# A minibinder interface on a Streptomyces recombinase family protein

This site on a recombinase family protein from Streptomyces mixes nonpolar helical side chains with charged groups and polar loops. A binder must cover the hydrophobic surface while accommodating neighbours that would otherwise interact with water.

Target sequence: MTEQVHGYMRAYPGTPDDEIEADQERMRAWAVGRGWELVEVHEETAEGSLAALDELVEALGRTGARSVLVPSFQHLGTNLVLQAHLVDHLLWTRGAEVHSVGAPR

Starting minibinder, 91 residues: MDKDVKELLNLYIIELKFMKENGEEVIDGYVVRGMFKPFLSDDEEAKEFYNNQFNFSEDEKKEIKKLVKKYKGKRIPIDELIEKIEKIISQ

This is the structural model for those sequences.
Amino acid sequence: MTEQVHGYMRAYPGTPDDEIEADQERMRAWAVGRGWELVEVHEETAEGSLAALDELVEALGRTGARSVLVPSFQHLGTNLVLQAHLVDHLLWTRGAEVHSVGAPR
Amino acid sequence: MDKDVKELLNLYIIELKFMKENGEEVIDGYVVRGMFKPFLSDDEEAKEFYNNQFNFSEDEKKEIKKLVKKYKGKRIPIDELIEKIEKIISQ
């Protein structure tokens, strides 16, 4: 039985495509290394929007996944209050832990 | 509106949607006040903390204060609150 996980990242206009692709591959490789299946990566594409977080929360409810991968904790936002709030929301609503697959910057 | 303030308000909408998913149709006005504490904090320590993290406009604070005061002691349909937050986000 393969554990399913979701990815979450911010891919705003102006981010180089190779940087986005590297972040996606890093999350996929991290999941493969643990025998987990990365079923979907949810991408924020507009500053100020949390549309992809909304999608992630709904998807976690459907899959029952207990883990969310991010390229770094900066992808939850650089504002520490928001970052903590997002982590708490995922934990308390879906039982999902956030894992950073890269450097914490 | 600053991007971090916009994210905070969108996060409140996501939280309200979760309440609806769990079968809630209304929210207590005191819970609404608690939700908007970052916009409402008047004590020196809390005000300094939130102003270091968020760039709230005075118009945003004033509008939120009106909303919270209107709902004091009342129970509000969650969908109505979501619509009001969406309106604040869009101007």

All structures and outcomes are computed predictions, untested by experiment. Mutations always refer to the binder, and each mutant is compared with its parent sequence, the best design up to that point. Binder helix 1 initially runs from target E47 to target R94, while helix 3 lies against target N79, V81 and L82.

## Helix 1 and the adjoining surface

K3E with F18M in the binder is expected to lower affinity for the target sharply. E3 gains a hydrogen bond to the backbone of target G48 but puts a negative charge beside target E47. M18 retains the phenylalanine's contact with target T93 and adds V57 and R94. Charge repulsion or loss of the aromatic ring could be responsible.

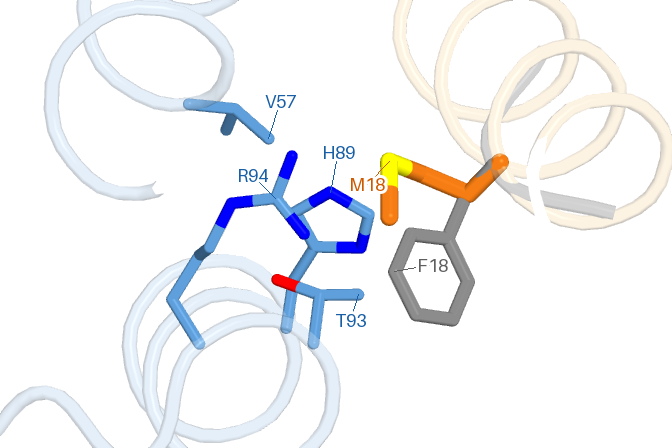
F18M beside target V57, H89, T93 and R94, with the old side chain gray, the new one orange and target residues blue. Here and below, any dashes link polar atoms that lie close in one sampled model; the text follows the consensus of the predictions, so the two can differ.

I14L: predicted binding improves over the parent sequence. Leucine keeps the isoleucine's contacts with target L50, L53 and D54, while binder L11 takes over the contact with target H89. Branching farther from the backbone may suit both the helix and this patch. I14L is carried forward.

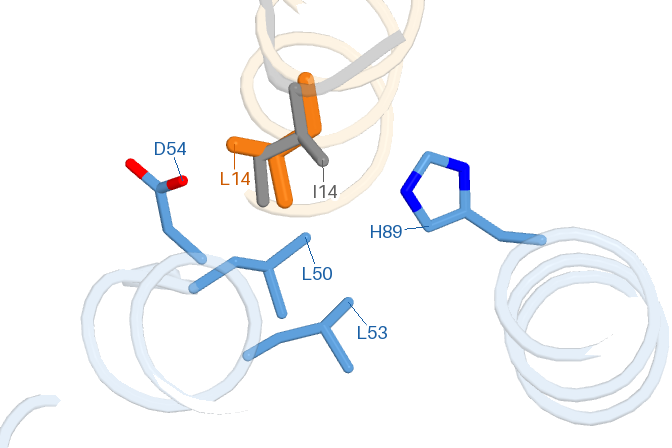
I14L beside target L50, L53, D54 and H89.

As a result of F18Y and F54M, much predicted affinity is lost. Y18 adds hydrogen bonds to target R94 and the T93 backbone, but position 54 gives up target N79 and L82, keeping only V81. Binder N10 also loses its hydrogen bond to the target G48 backbone. These losses may outweigh the new bonds.

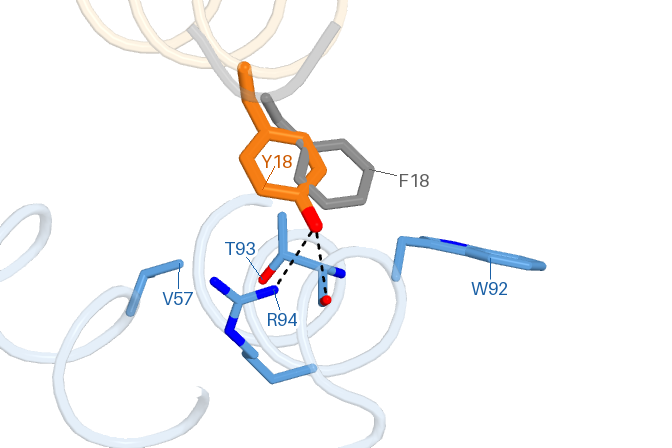
F18Y beside target V57, W92, T93 and R94.

The K3A/E15H variant's modelled grip on the target is tighter than before. A3 still rests against target E47. Position 15 trades a hydrogen bond to target H85 for contact with target W92, which binder M19 now also meets, and binder D4 gains a hydrogen bond to target T78. Covering the tryptophan may help offset the loss of salt bridges from binder K17 and E21 to target D54 and R94. Both mutations are retained, their separate effects unresolved.

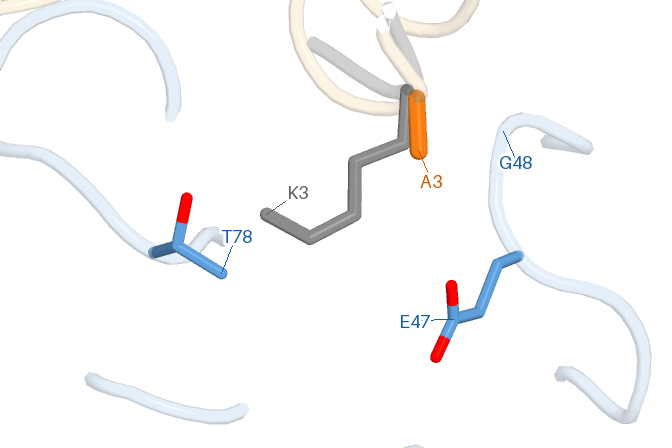
K3A beside target E47, G48 and T78.

E7L with L8I is expected to lower affinity. L7 preserves contact with target G48, L50 and L82 but cannot form the glutamate's salt bridge to target R10. I8 keeps target L82 and adds H85. The missing charge pair is a plausible cause, although isoleucine is also less favorable in a helix than leucine.

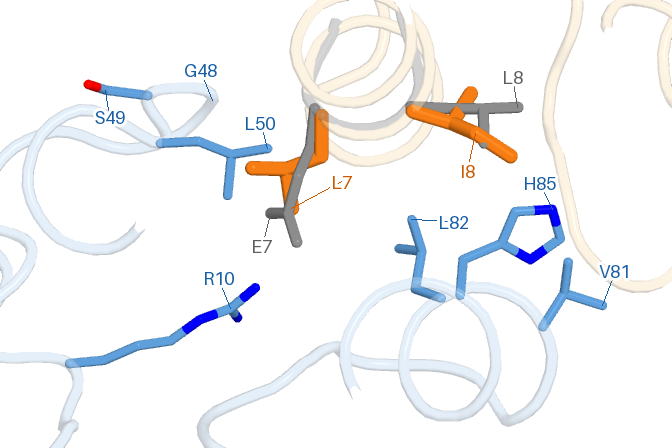
E7L and L8I beside target R10, G48, L50, L82 and H85.

K6R: predicted binding holds steady versus the parent sequence. Both long, basic side chains lie against target G48, and arginine finds no additional partner. K6 stays.

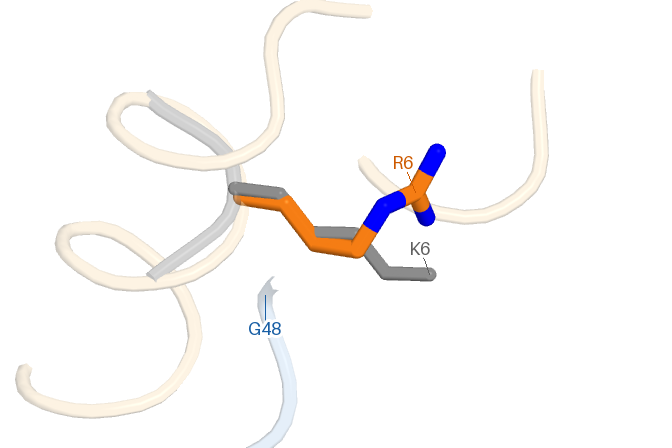
K6R beside target G48.

## Helices 1 and 3 around target N79 to L82

As a result of D2N and F54M, predicted affinity is gained. Loop position 2 has no stable target contact before or after. M54 keeps the phenylalanine's contacts with target V81 and L82, while binder F18 gains target V57 and R94, and binder F49 gains target L80. Flexible methionine may let both helices settle, but its poor showing alongside F18Y leaves the credit uncertain. Both mutations enter the parent sequence.

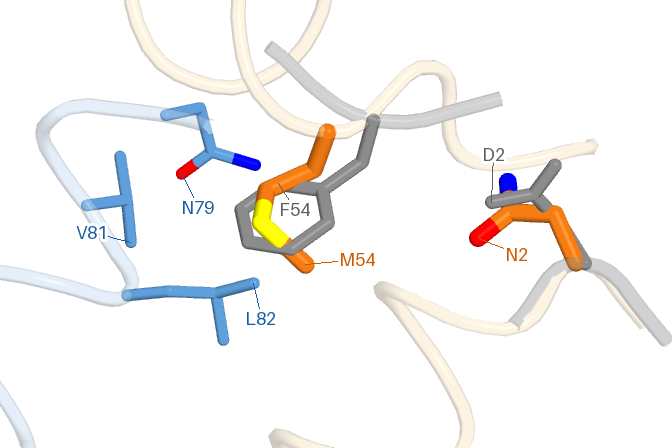
F54M and D2N, with target N79, V81 and L82.

The Q53E variant's modelled grip is about as tight as before. Glutamate no longer nestles against target L80, yet preserves the hydrogen bonds to target N79 and the L80 backbone. The bond to N79 uses the binder's backbone, which may help explain the tolerance. Q53 stays.

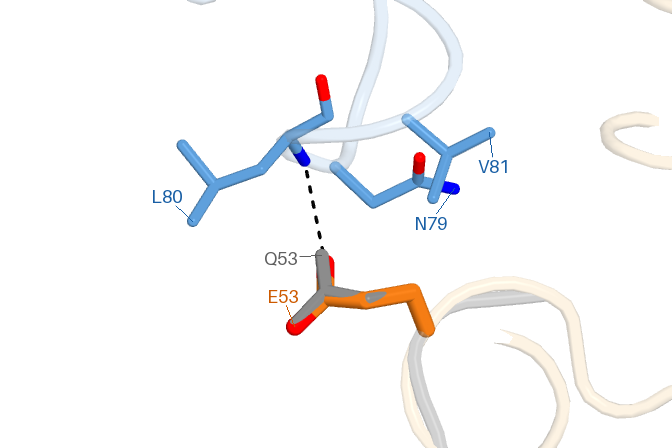
Q53E beside target N79, L80 and V81.

L8Y with Q53M is expected to lower affinity greatly. Y8 touches target L82 and H85 as leucine does. M53 still covers target N79 to V81 but loses the hydrogen bond to the L80 backbone, and binder F18 leaves target V57 and R94. The missing bond, or tyrosine's bulk shifting helix 1, could account for the decline.

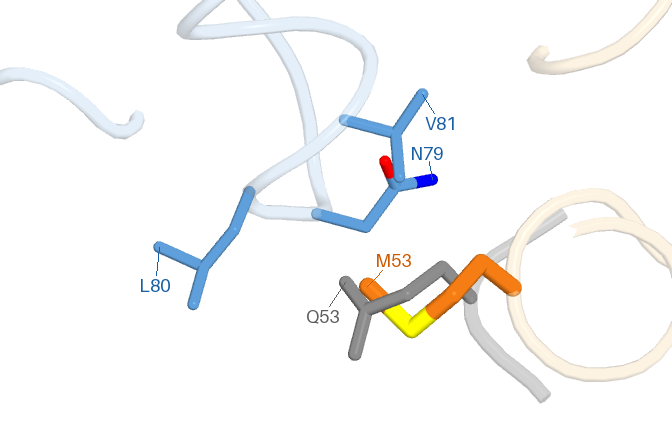
Q53M beside target N79, L80 and V81.

E7L with M54Y: predicted binding deteriorates markedly versus the parent sequence. The salt bridge to target R10 disappears again, Y54 holds target L82 but loses V81, and binder D4 loses its hydrogen bond to target T78. This supports a role for E7, though its replacement is never tested alone.

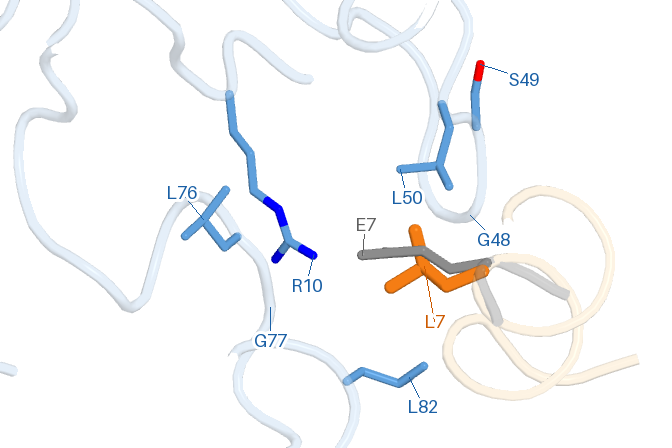
E7L beside target R10, G48, L50 and L82.

As a result of F49M, predicted affinity is lost. Phenylalanine covers target L80 and V81, whereas methionine only grazes V81. The broad ring appears to fill this patch better, even though binder F39 reaches target V81 in the mutant.

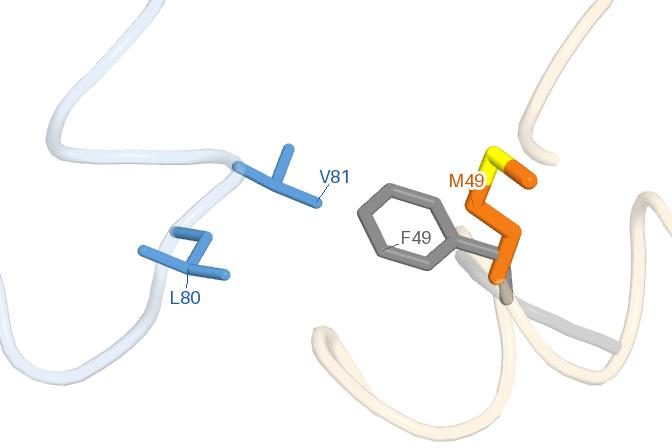
F49M beside target L80 and V81.

## The centre and edges of the helix 1 face

The A3V variant's modelled grip is no tighter or looser than before. Valine meets target E47 just as alanine does, so its extra carbons apparently find nothing useful to cover. A3 stays.

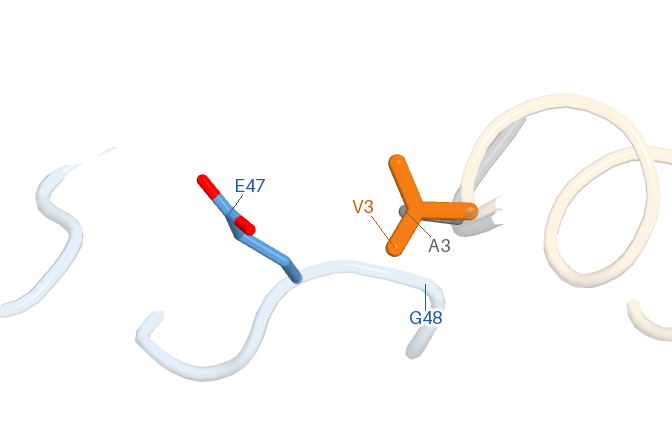
A3V beside target E47 and G48.

L8Q with L14F is expected to lower affinity severely. In the parent sequence, L8 touches target L82 and H85, and L14 sits against target L50, L53 and D54. The mutant cannot be placed reliably on the target, so its contacts are unknown. Added polarity at position 8 or crowding at position 14 is a possible cause.

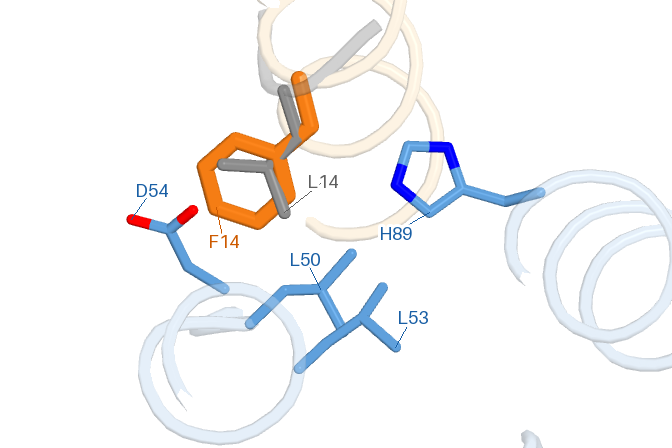
L14F with target L50, L53, D54 and H89.

L14K with M54G: predicted binding falls far below that of the parent sequence. Again no dependable bound arrangement emerges. On chemical grounds, lysine would bring a charge against target L50 and L53, despite nearby D54, and glycine would remove the side chain covering target V81 and L82.

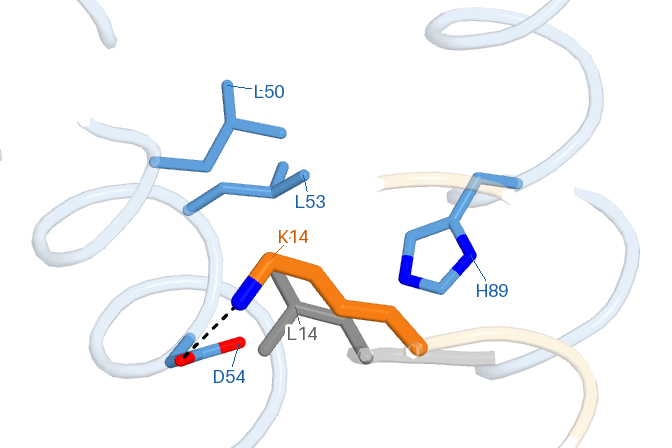
L14K with target L50, L53, D54 and H89.

As a result of K6R and E21N, predicted affinity is neither gained nor lost. R6 keeps the contact with target G48. E21 only brushes target R94, so the absence of a lasting contact from N21 probably costs little. Neither mutation is retained.

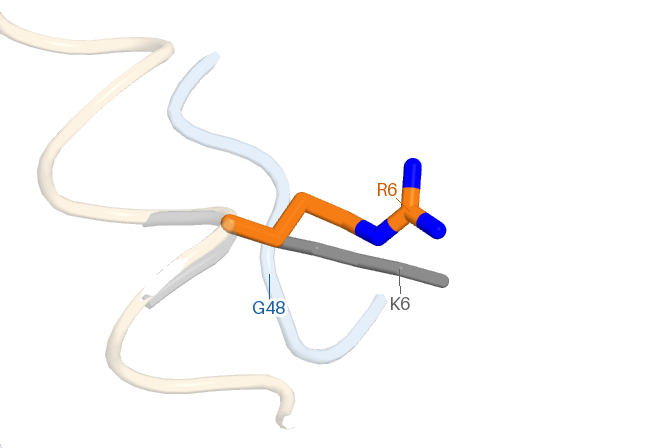
K6R beside target G48.

The Y12L/F18E variant's modelled grip is much looser than before. Position 12 loses a marginal contact with target H85. E18 keeps target W92 and T93 and forms a salt bridge with R94, but leaves V57, while helix 3 loses contacts with target L80. The charge pair may be a poor substitute for aromatic packing.

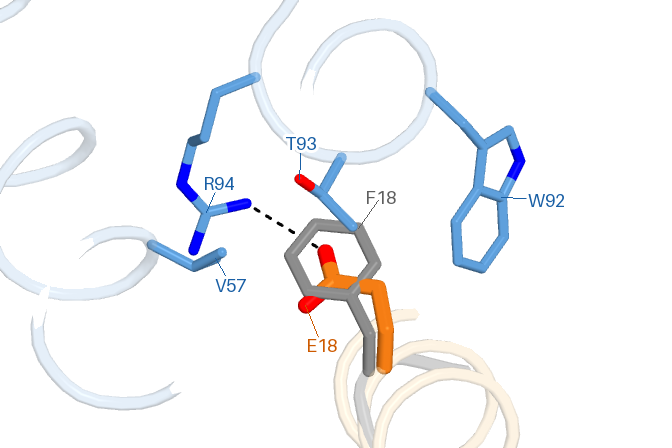
F18E beside target V57, W92, T93 and R94.

A3N in the binder is expected to leave affinity essentially intact. Asparagine adds a hydrogen bond to the existing contact with target E47 and reaches G48. Binder E7 gains a hydrogen bond to target Y12, while binder L14 loses target L50. These changes may cancel, and A3 stays.

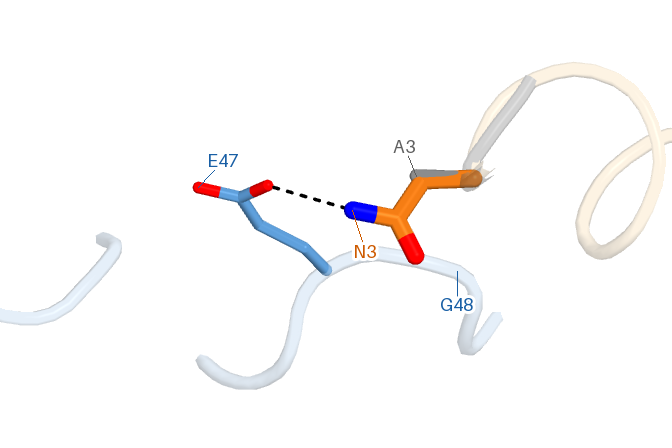
A3N beside target E47 and G48.

## The interface as a whole

The best design carries D2N, K3A, I14L, E15H and F54M. It is predicted to bind far better than the starting design, with a confidently modelled interface.

Final sequence: MNADVKELLNLYILHLKFMKENGEEVIDGYVVRGMFKPFLSDDEEAKEFYNNQMNFSEDEKKEIKKLVKKYKGKRIPIDELIEKIEKIISQ

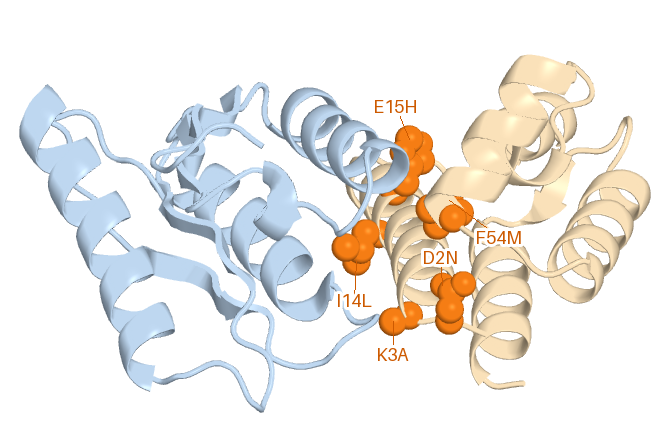
The final complex, with the target pale blue, the binder pale orange and side chains that differ from the start as orange spheres.

The predictions favor a nonpolar stripe along binder helix 1: leucines at positions 8, 11 and 14 against target L50, L53, L82, H85 and H89, and phenylalanine at 18 against target V57 and W92 to R94. Binder H15 and M19 also cover target W92. On helix 3, aromatic F49 and flexible M54 cover target L80 to L82. Only the preferences at positions 14 and 49 rest on isolated mutations.

Around this core, the favored designs keep an acidic E7 paired with target R10, and hydrogen bonds from binder D4, N10 and Q53 to target T78, G48, and N79 and L80, respectively. Binder positions 3, 6 and 21 tolerate some variation.

The predictions argue against giving up the ring at binder position 49. Less conclusively, because the mutations come in pairs, they disfavor an acid at 3, nonpolar replacements at 7 or 53, polar residues at 8, bulk or charge at 14, replacement of F18, and glycine or tyrosine at 54. An added hydrogen bond or salt bridge does not ensure better predicted binding when the surrounding packing suffers.